The target was a bacterial KilA-N domain-containing protein.

Target sequence: MQYRDVDNPSQIISLWLRTYSTIEYLGLWETLHNPDFNPHIYEGFKSESAKPHFWMSPQKWIKETNAIGMTSKSGRYGGGTFAHSDIAFKFAAWLSAEFELYLITEFKRLKAEEQQRQSLEWNLQRTLQRPVSLMMDGTVMSATAYNW

Starting minibinder sequence: QYYFPLTGIAAFVTSGGDPEAKRQLMAQIYEEAEEESDDEDDEELEEFLEEAERLLLFLERFLRRRRRRRRRQ

This is the structural model for those sequences.
Amino acid sequence: MQYRDVDNPSQIISLWLRTYSTIEYLGLWETLHNPDFNPHIYEGFKSESAKPHFWMSPQKWIKETNAIGMTSKSGRYGGGTFAHSDIAFKFAAWLSAEFELYLITEFKRLKAEEQQRQSLEWNLQRTLQRPVSLMMDGTVMSATAYNW
Amino acid sequence: QYYFPLTGIAAFVTSGGDPEAKRQLMAQIYEEAEEESDDEDDEELEEFLEEAERLLLFLERFLRRRRRRRRRQ
């Protein structure tokens, strides 16, 4: 299955917005970042998105829910729908499963690097603190620990 | 706040990686960077541009692979 007759970027964005998972993601993002977001309108749209005739546009979403994660802009190089990076990456992941897998893989790699760094720092801190701690005690027992 | 052009991303993908669509997408990204830029927030701007570069690189690689499969026939 492929995108036939999709000559209009707005049509792709509309196809993306017809998906329940997209509406849910947008609503979750707005709930976290937007105190003026309309949760009652969102819940209605989320319920409707599970039905086969659901339709949504960026303009309707923004206007009806007071969303700030997406906006319409004009410009010298063409206007259109713009979105926060979190939402743009979601859109790209919908367009490209390879990109989605890349994001997951990078998260795992970065987390593993951070855990390794924390483990190394913890071990170094414990090793360095042991001689200092015994030295601060200033007792006979401390002397046996500092044969450097 | 920096925003990414969804319309430009979609146009680049639907065109199969057309160089003109890529240039238009990049132009939209740089226009956003100029419009929202504050000279005191260079680190935030760098992050935005790095994210944009990574997204473009991945989409371009994906589209090249799809195009090569079609040309094989």

The structures and binding effects described here all came from computational prediction, and none was measured.

## Variant 1: Y3F, E36V, E40G

Together, Y3F, E36V and E40G left computed binding about the same. In the binder's N-terminal loop, F3 lost the tyrosine's hydrogen bond to the backbone of target I68, but stayed against target T71, F82 and A83 and added G69 and H84. In helix 2, E36V removed a salt bridge to target K73, while loop position 40 had no steady contact before or after. The added ring contacts may have offset the polar losses. The starting design remained the running best.

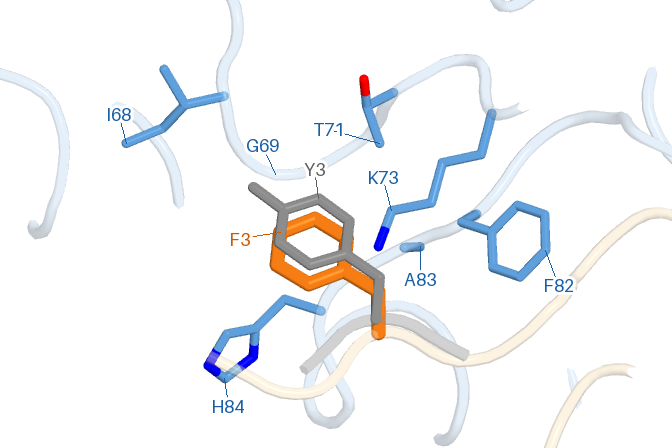
Close-up of Y3F, with the old side chain in gray, the new one in orange and target residues, including I68, T71, F82 and H84, in blue. In every panel, a dashed line is a polar contact in that particular model; only those that persist from model to model count as bonds in the text.

## Variant 2: R69L

The single substitution R69L was computed to be roughly neutral. Neither arginine nor leucine at this helix 3 position made a lasting contact with the target, which probably explains why the charge mattered little. The running best was unchanged.

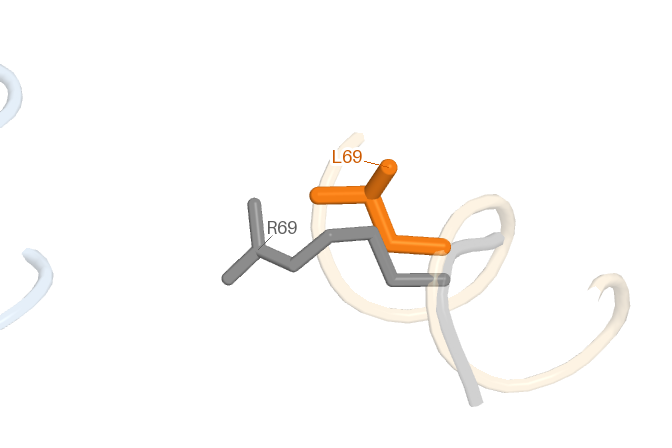
R69L, with the old binder laid onto the new pose and no target residue near enough to be drawn.

## Variant 3: P5A, V13A, E51F

With P5A, V13A and E51F, computed binding went down. Binder A5 kept the proline's contact with target F82, and F51 in helix 3 rested against target F89, which the glutamate had only grazed. In helix 1, however, shortening V13 to alanine nearly removed its contact with target L95. That hydrophobic loss was a plausible cause, although it was not tested alone. None of the substitutions was kept.

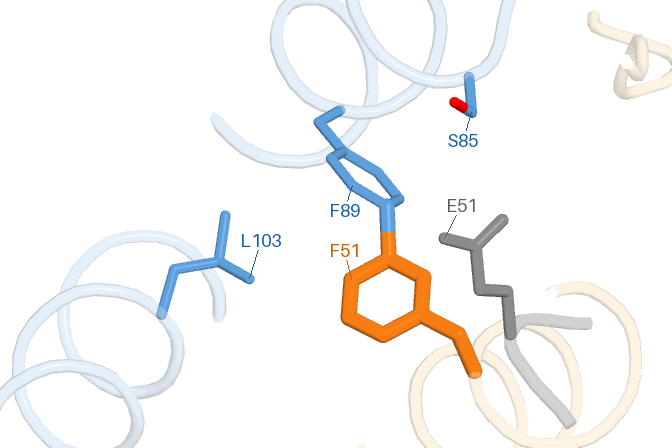
E51F with target S85, F89 and L103.

## Variant 4: L6K, I9L, Q28T

The variant carrying L6K, I9L and Q28T was expected to be a much weaker binder and was discarded. It could not be placed reliably on the target, so its new contacts were unknown. In the running best, binder L6 sat among target I13, W16, T81, A83, A88 and F91, binder I9 met target F91, and binder Q28 engaged target Y77 and G78. Putting a charged lysine into the largely nonpolar pocket around position 6 seemed the likeliest cause, though the other substitutions may have contributed.

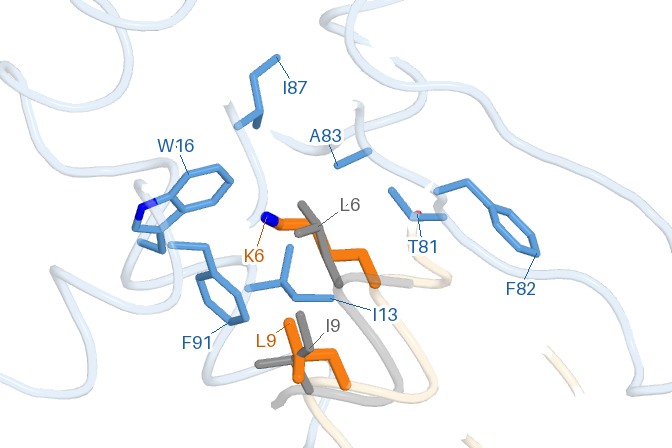
L6K and I9L with target residues including I13, W16, A83 and F91.

## Variant 5: Y2L, Q24H, R69L

Combining Y2L, Q24H and R69L made computed binding go up, and this variant became the running best. In helix 2, Q24 had only brushed target Y77, whereas H24 lay against it and hydrogen-bonded to its backbone. Histidine suits such a site because it offers both a flat ring and polar nitrogens. Binder L2 gave up a marginal contact with target H84, and position 69 stayed off the interface. Elsewhere, binder T14 gained target L95, while binder I9 lost target F91. Since R69L alone had been neutral, Q24H was the most plausible source of the gain, but it was not separated from Y2L.

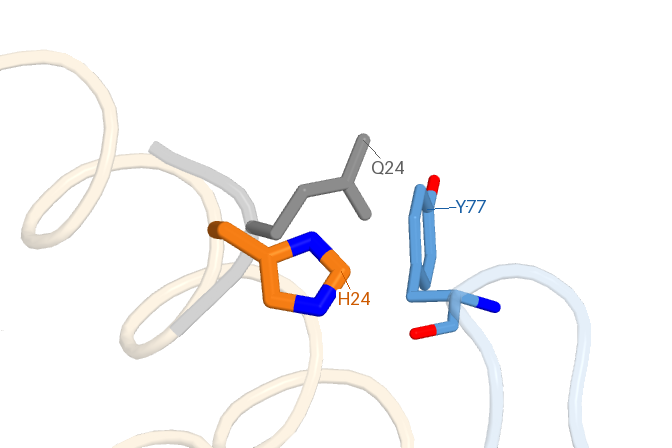
Q24H with target Y77.

## Variant 6: H24R, F62I, R66L

The set H24R, F62I and R66L was computed to be unfavorable and was not retained. Binder R24 lost the histidine's hold on target Y77. In helix 3, I62 kept target F99 and Y102 but traded E98 for L103 and E106. Binder L66 touched target E98, F99 and Y102 but could not replace the arginine's salt bridge to E98. The new contacts apparently did not compensate for the lost polar interactions, although no single substitution could be blamed.

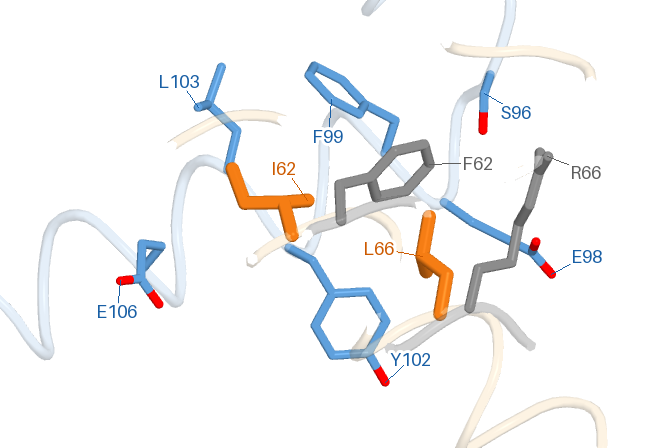
F62I and R66L with target residues including E98, F99 and Y102.

## Variant 7: E31N

E31N alone lowered computed binding. In helix 2, E31 had lain along target G75 and Y77 and hydrogen-bonded to the backbone of R76. The asparagine still touched Y77 and formed a hydrogen bond with R76, but no longer reached G75, and binder T14 lost target L95. Glutamate's extra length, and perhaps its negative charge beside an arginine, appeared to suit this target loop better. E31 was retained.

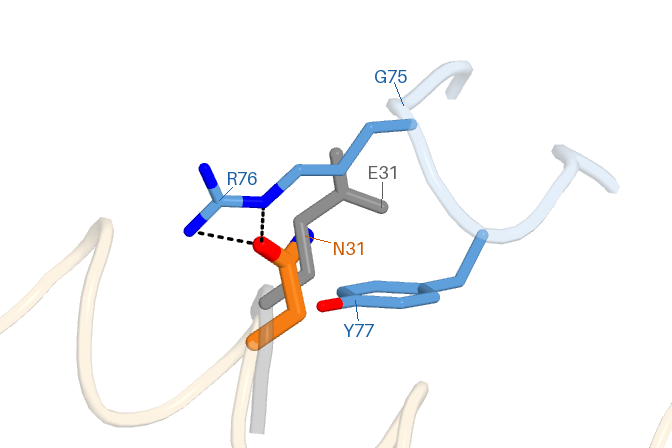
E31N with target G75, R76 and Y77.

## Variant 8: Y3F, H24N, R61E

Introducing Y3F, H24N and R61E gave a design expected to be a weaker binder, so the running best stood. Binder F3 again lost the hydrogen bond to target I68, N24 did not engage target Y77, and E61 lost the arginine's faint contacts with target Y102 and E106. The salt bridge between binder E36 and target K73 also disappeared. Variant 1 had tolerated both Y3F and the loss of that bridge, which pointed toward H24N without excluding the charge reversal at position 61.

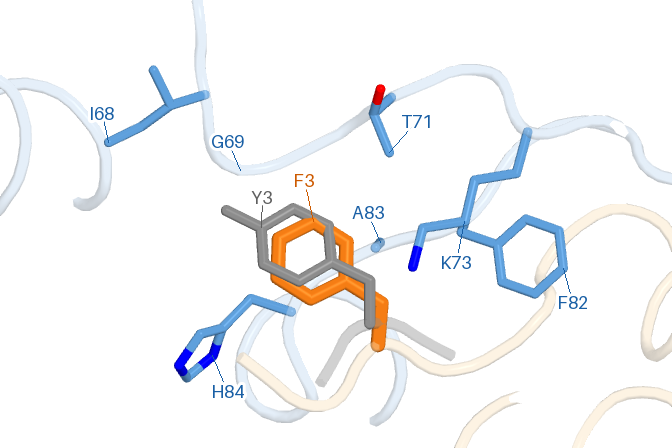
Y3F with target residues including I68, G69, F82 and H84.

## Variant 9: F4L, A10K, L59I

Computed binding was essentially unchanged by F4L, A10K and L59I. Binder L4 preserved the main-chain hydrogen bond with target A83, which requires no particular side chain, and added target A88. Binder K10 extended beyond target F91 to I12 and L95, presumably through its aliphatic stem, and binder I59 reached target F89 as well as F99. Losses at binder Y3 and T7 may have canceled these gains. The substitutions were not carried forward.

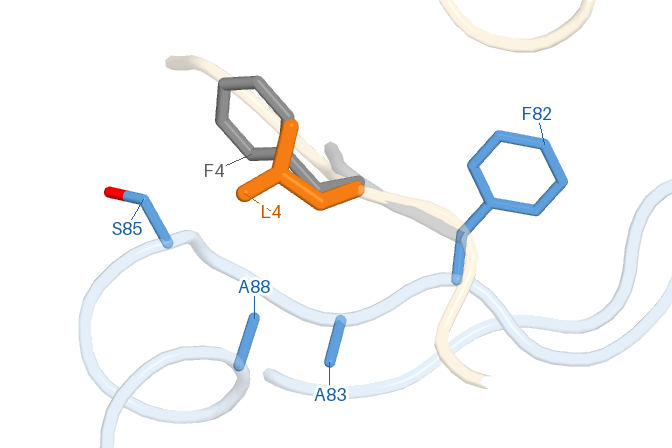
F4L with target F82, A83, S85 and A88.

## Variant 10: R70F

R70F was computed to be unfavorable. Near the end of helix 3, R70 had formed a salt bridge with target E98, whereas phenylalanine found no stable partner. Contacts also shifted farther away, with binder T7 losing target I13 and binder T14 losing target L95. Unlike its neighbor at position 69, this arginine seemed to supply a useful charge, and it was kept.

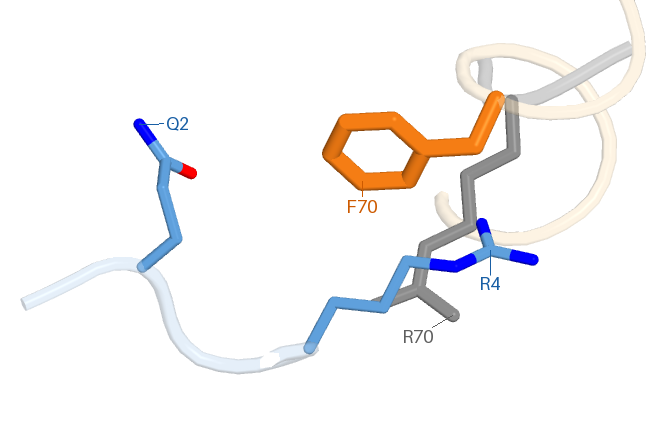
R70F with target Q2 and R4, the old binder laid onto the new pose.

## Variant 11: L55M

With L55M, the design was expected to be a stronger binder, and it became the running best. Leucine at this helix 3 position had contacted target F89. Methionine held that contact and also reached target S85, with no changes elsewhere. Its longer, unbranched side chain probably fitted this stretch of target helix more closely while remaining hydrophobic.

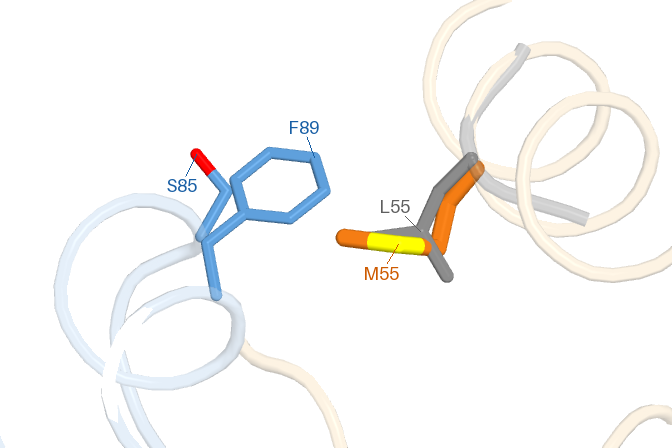
L55M with target S85 and F89.

## Variant 12: R66L

When R66L was made alone, computed binding went down. Binder R66 had rested against target E98 and formed a salt bridge with it, while leucine merely grazed target R4. In helix 1, T7 gained hydrogen bonding to target T81 but lost P9, and both binder L6 and T7 lost target I13. As at position 70, the result suggested that a positive charge facing target E98 was valuable. R66 stayed in place.

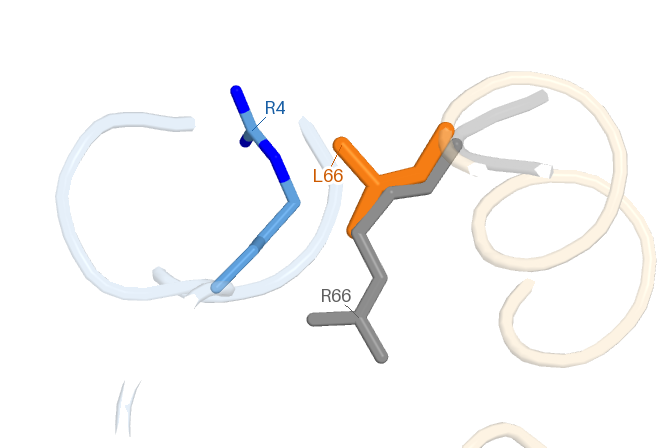
R66L with target R4, the old binder laid onto the new pose.

## Variant 13: T7E, E53R, R66L

The combination of T7E, E53R and R66L was computed to be unfavorable and was dropped. Binder E7 kept the threonine's contacts with target P9 and I13, added G80 and T81, and hydrogen-bonded to T81. Position 53 remained away from the target. Binder L66 still touched target E98, but the salt bridges from positions 66 and 70 were gone. R66L could have accounted for the decline, leaving the effect of T7E unresolved.

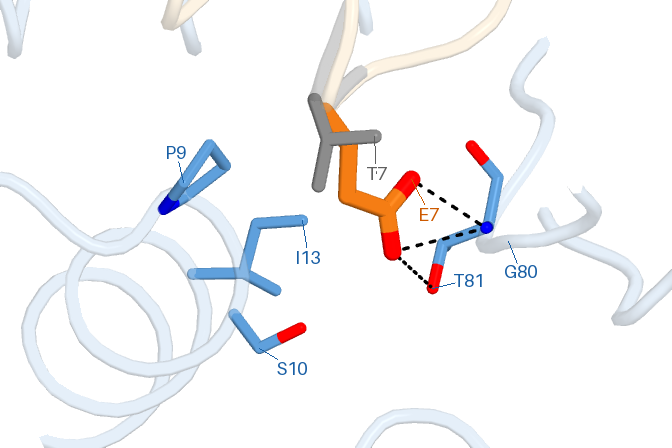
T7E with target P9, S10, I13, G80 and T81.

## Variant 14: E51I, M55L, R66L

After E51I, M55L and R66L, computed binding went down sharply. Binder I51 gained a contact with target F89, but L55 lay against target F99 instead of S85 and F89, and L66 lost the salt bridge to target E98. Undoing the favorable methionine while removing that bridge plausibly explained the large drop, though the share of E51I was unknown. The running best did not change.

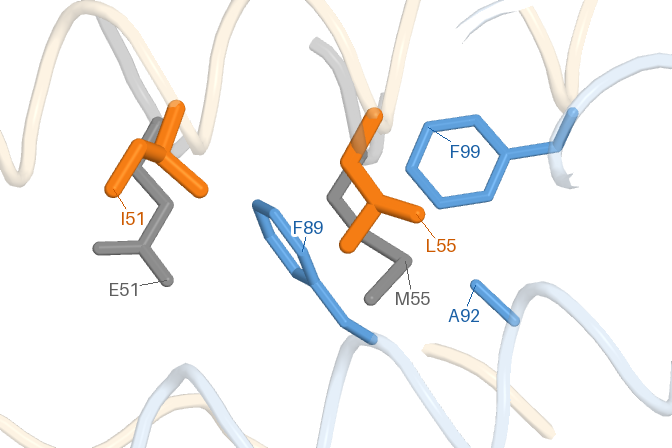
M55L and E51I with target F89, A92 and F99, the old binder laid onto the new pose.

## Variant 15: T7E, F62I, R66L

The design with T7E, F62I and R66L was expected to be a far weaker binder and was set aside. Binder E7 again hydrogen-bonded to target T81, I62 lost the phenylalanine's contact with target Y102, and L66 scarcely reached target E98. Binder M55 also lost target S85. The decline exceeded that of variant 13, which shared T7E and R66L, suggesting that an aromatic ring at position 62 suited target F99 and Y102 better than a smaller, branched side chain.

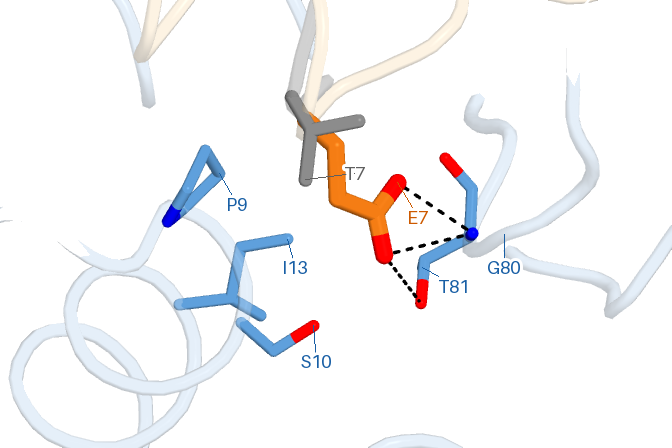
T7E with target residues including P9, I13 and T81.

## Variant 16: T7E

On its own, T7E was computed to be unfavorable. The glutamate retained target P9 and I13, added G80 and T81, and hydrogen-bonded to T81, while the only loss was between binder Y3 and target T71. The contacts therefore did not readily explain the result. One possibility was that shielding a charge from water beside nonpolar residues cost more than the hydrogen bonds returned. T7 was kept.

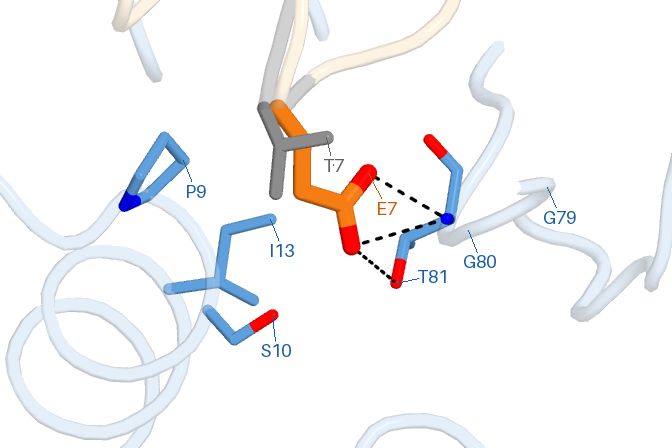
T7E with target P9, S10, I13, G79, G80 and T81.

## Variant 17: T14A

T14A brought computed binding down by a large margin. In helix 1, T14 had touched target V6 and L95, whereas alanine reached only V6. A new main-chain hydrogen bond between binder L2 and target S85 did not compensate. The drop was larger than this small contact change would suggest, but, like variant 3, it was consistent with a need to cover target L95. The substitution was rejected.

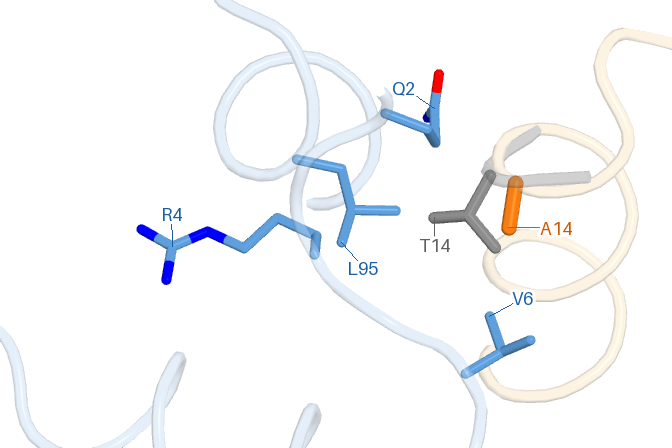
T14A with target Q2, R4, V6 and L95.

## Final design and target preferences

The overall best was variant 11, which carried Y2L, Q24H, L55M and R69L. It was expected to be a much stronger binder than the starting design, and its interface was predicted with confidence.

Final sequence: QLYFPLTGIAAFVTSGGDPEAKRHLMAQIYEEAEEESDDEDDEELEEFLEEAERMLLFLERFLRRRRRLRRRQ

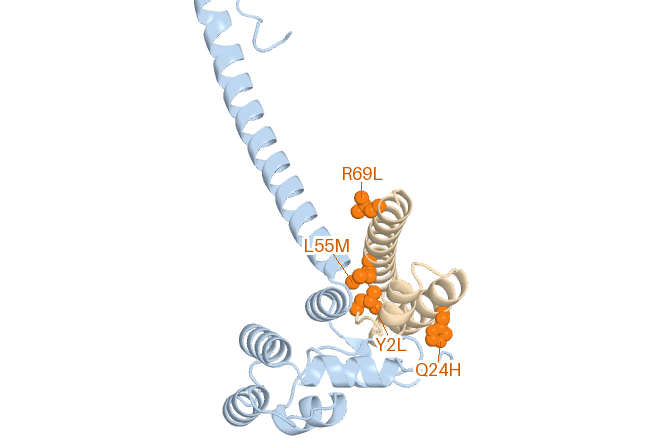
The whole final complex, with the target in pale blue, the binder in pale orange and the side chains that differ from the start as orange spheres.

The predictions favored a binder anchored by leucine at position 6, in the pocket lined by target I13, W16, A88 and F91, with main-chain hydrogen bonds from binder positions 4 and 6 to target A83 and T81. Along helix 1, they favored uncharged threonine at position 7 and side chains large enough to reach target L95, as with T14 and probably V13. Against the target's G75–Y77 loop, glutamate was preferred at binder position 31 and, by inference from combined substitutions, histidine at 24. On helix 3, the preferred residues were methionine at 55 against target S85 and F89, probably an aromatic ring at 62 beside target F99 and Y102, and arginines at 66 and 70 paired with target E98.

The predictions argued against shortening binder T14 or E31, replacing R66 or R70 with nonpolar residues, and introducing glutamate at position 7 or, most likely, lysine at 6. Position 69 tolerated substitution, as did positions 3, 4, 10, 36, 40 and 59 within neutral combinations. Extra contacts alone did not reliably raise computed binding.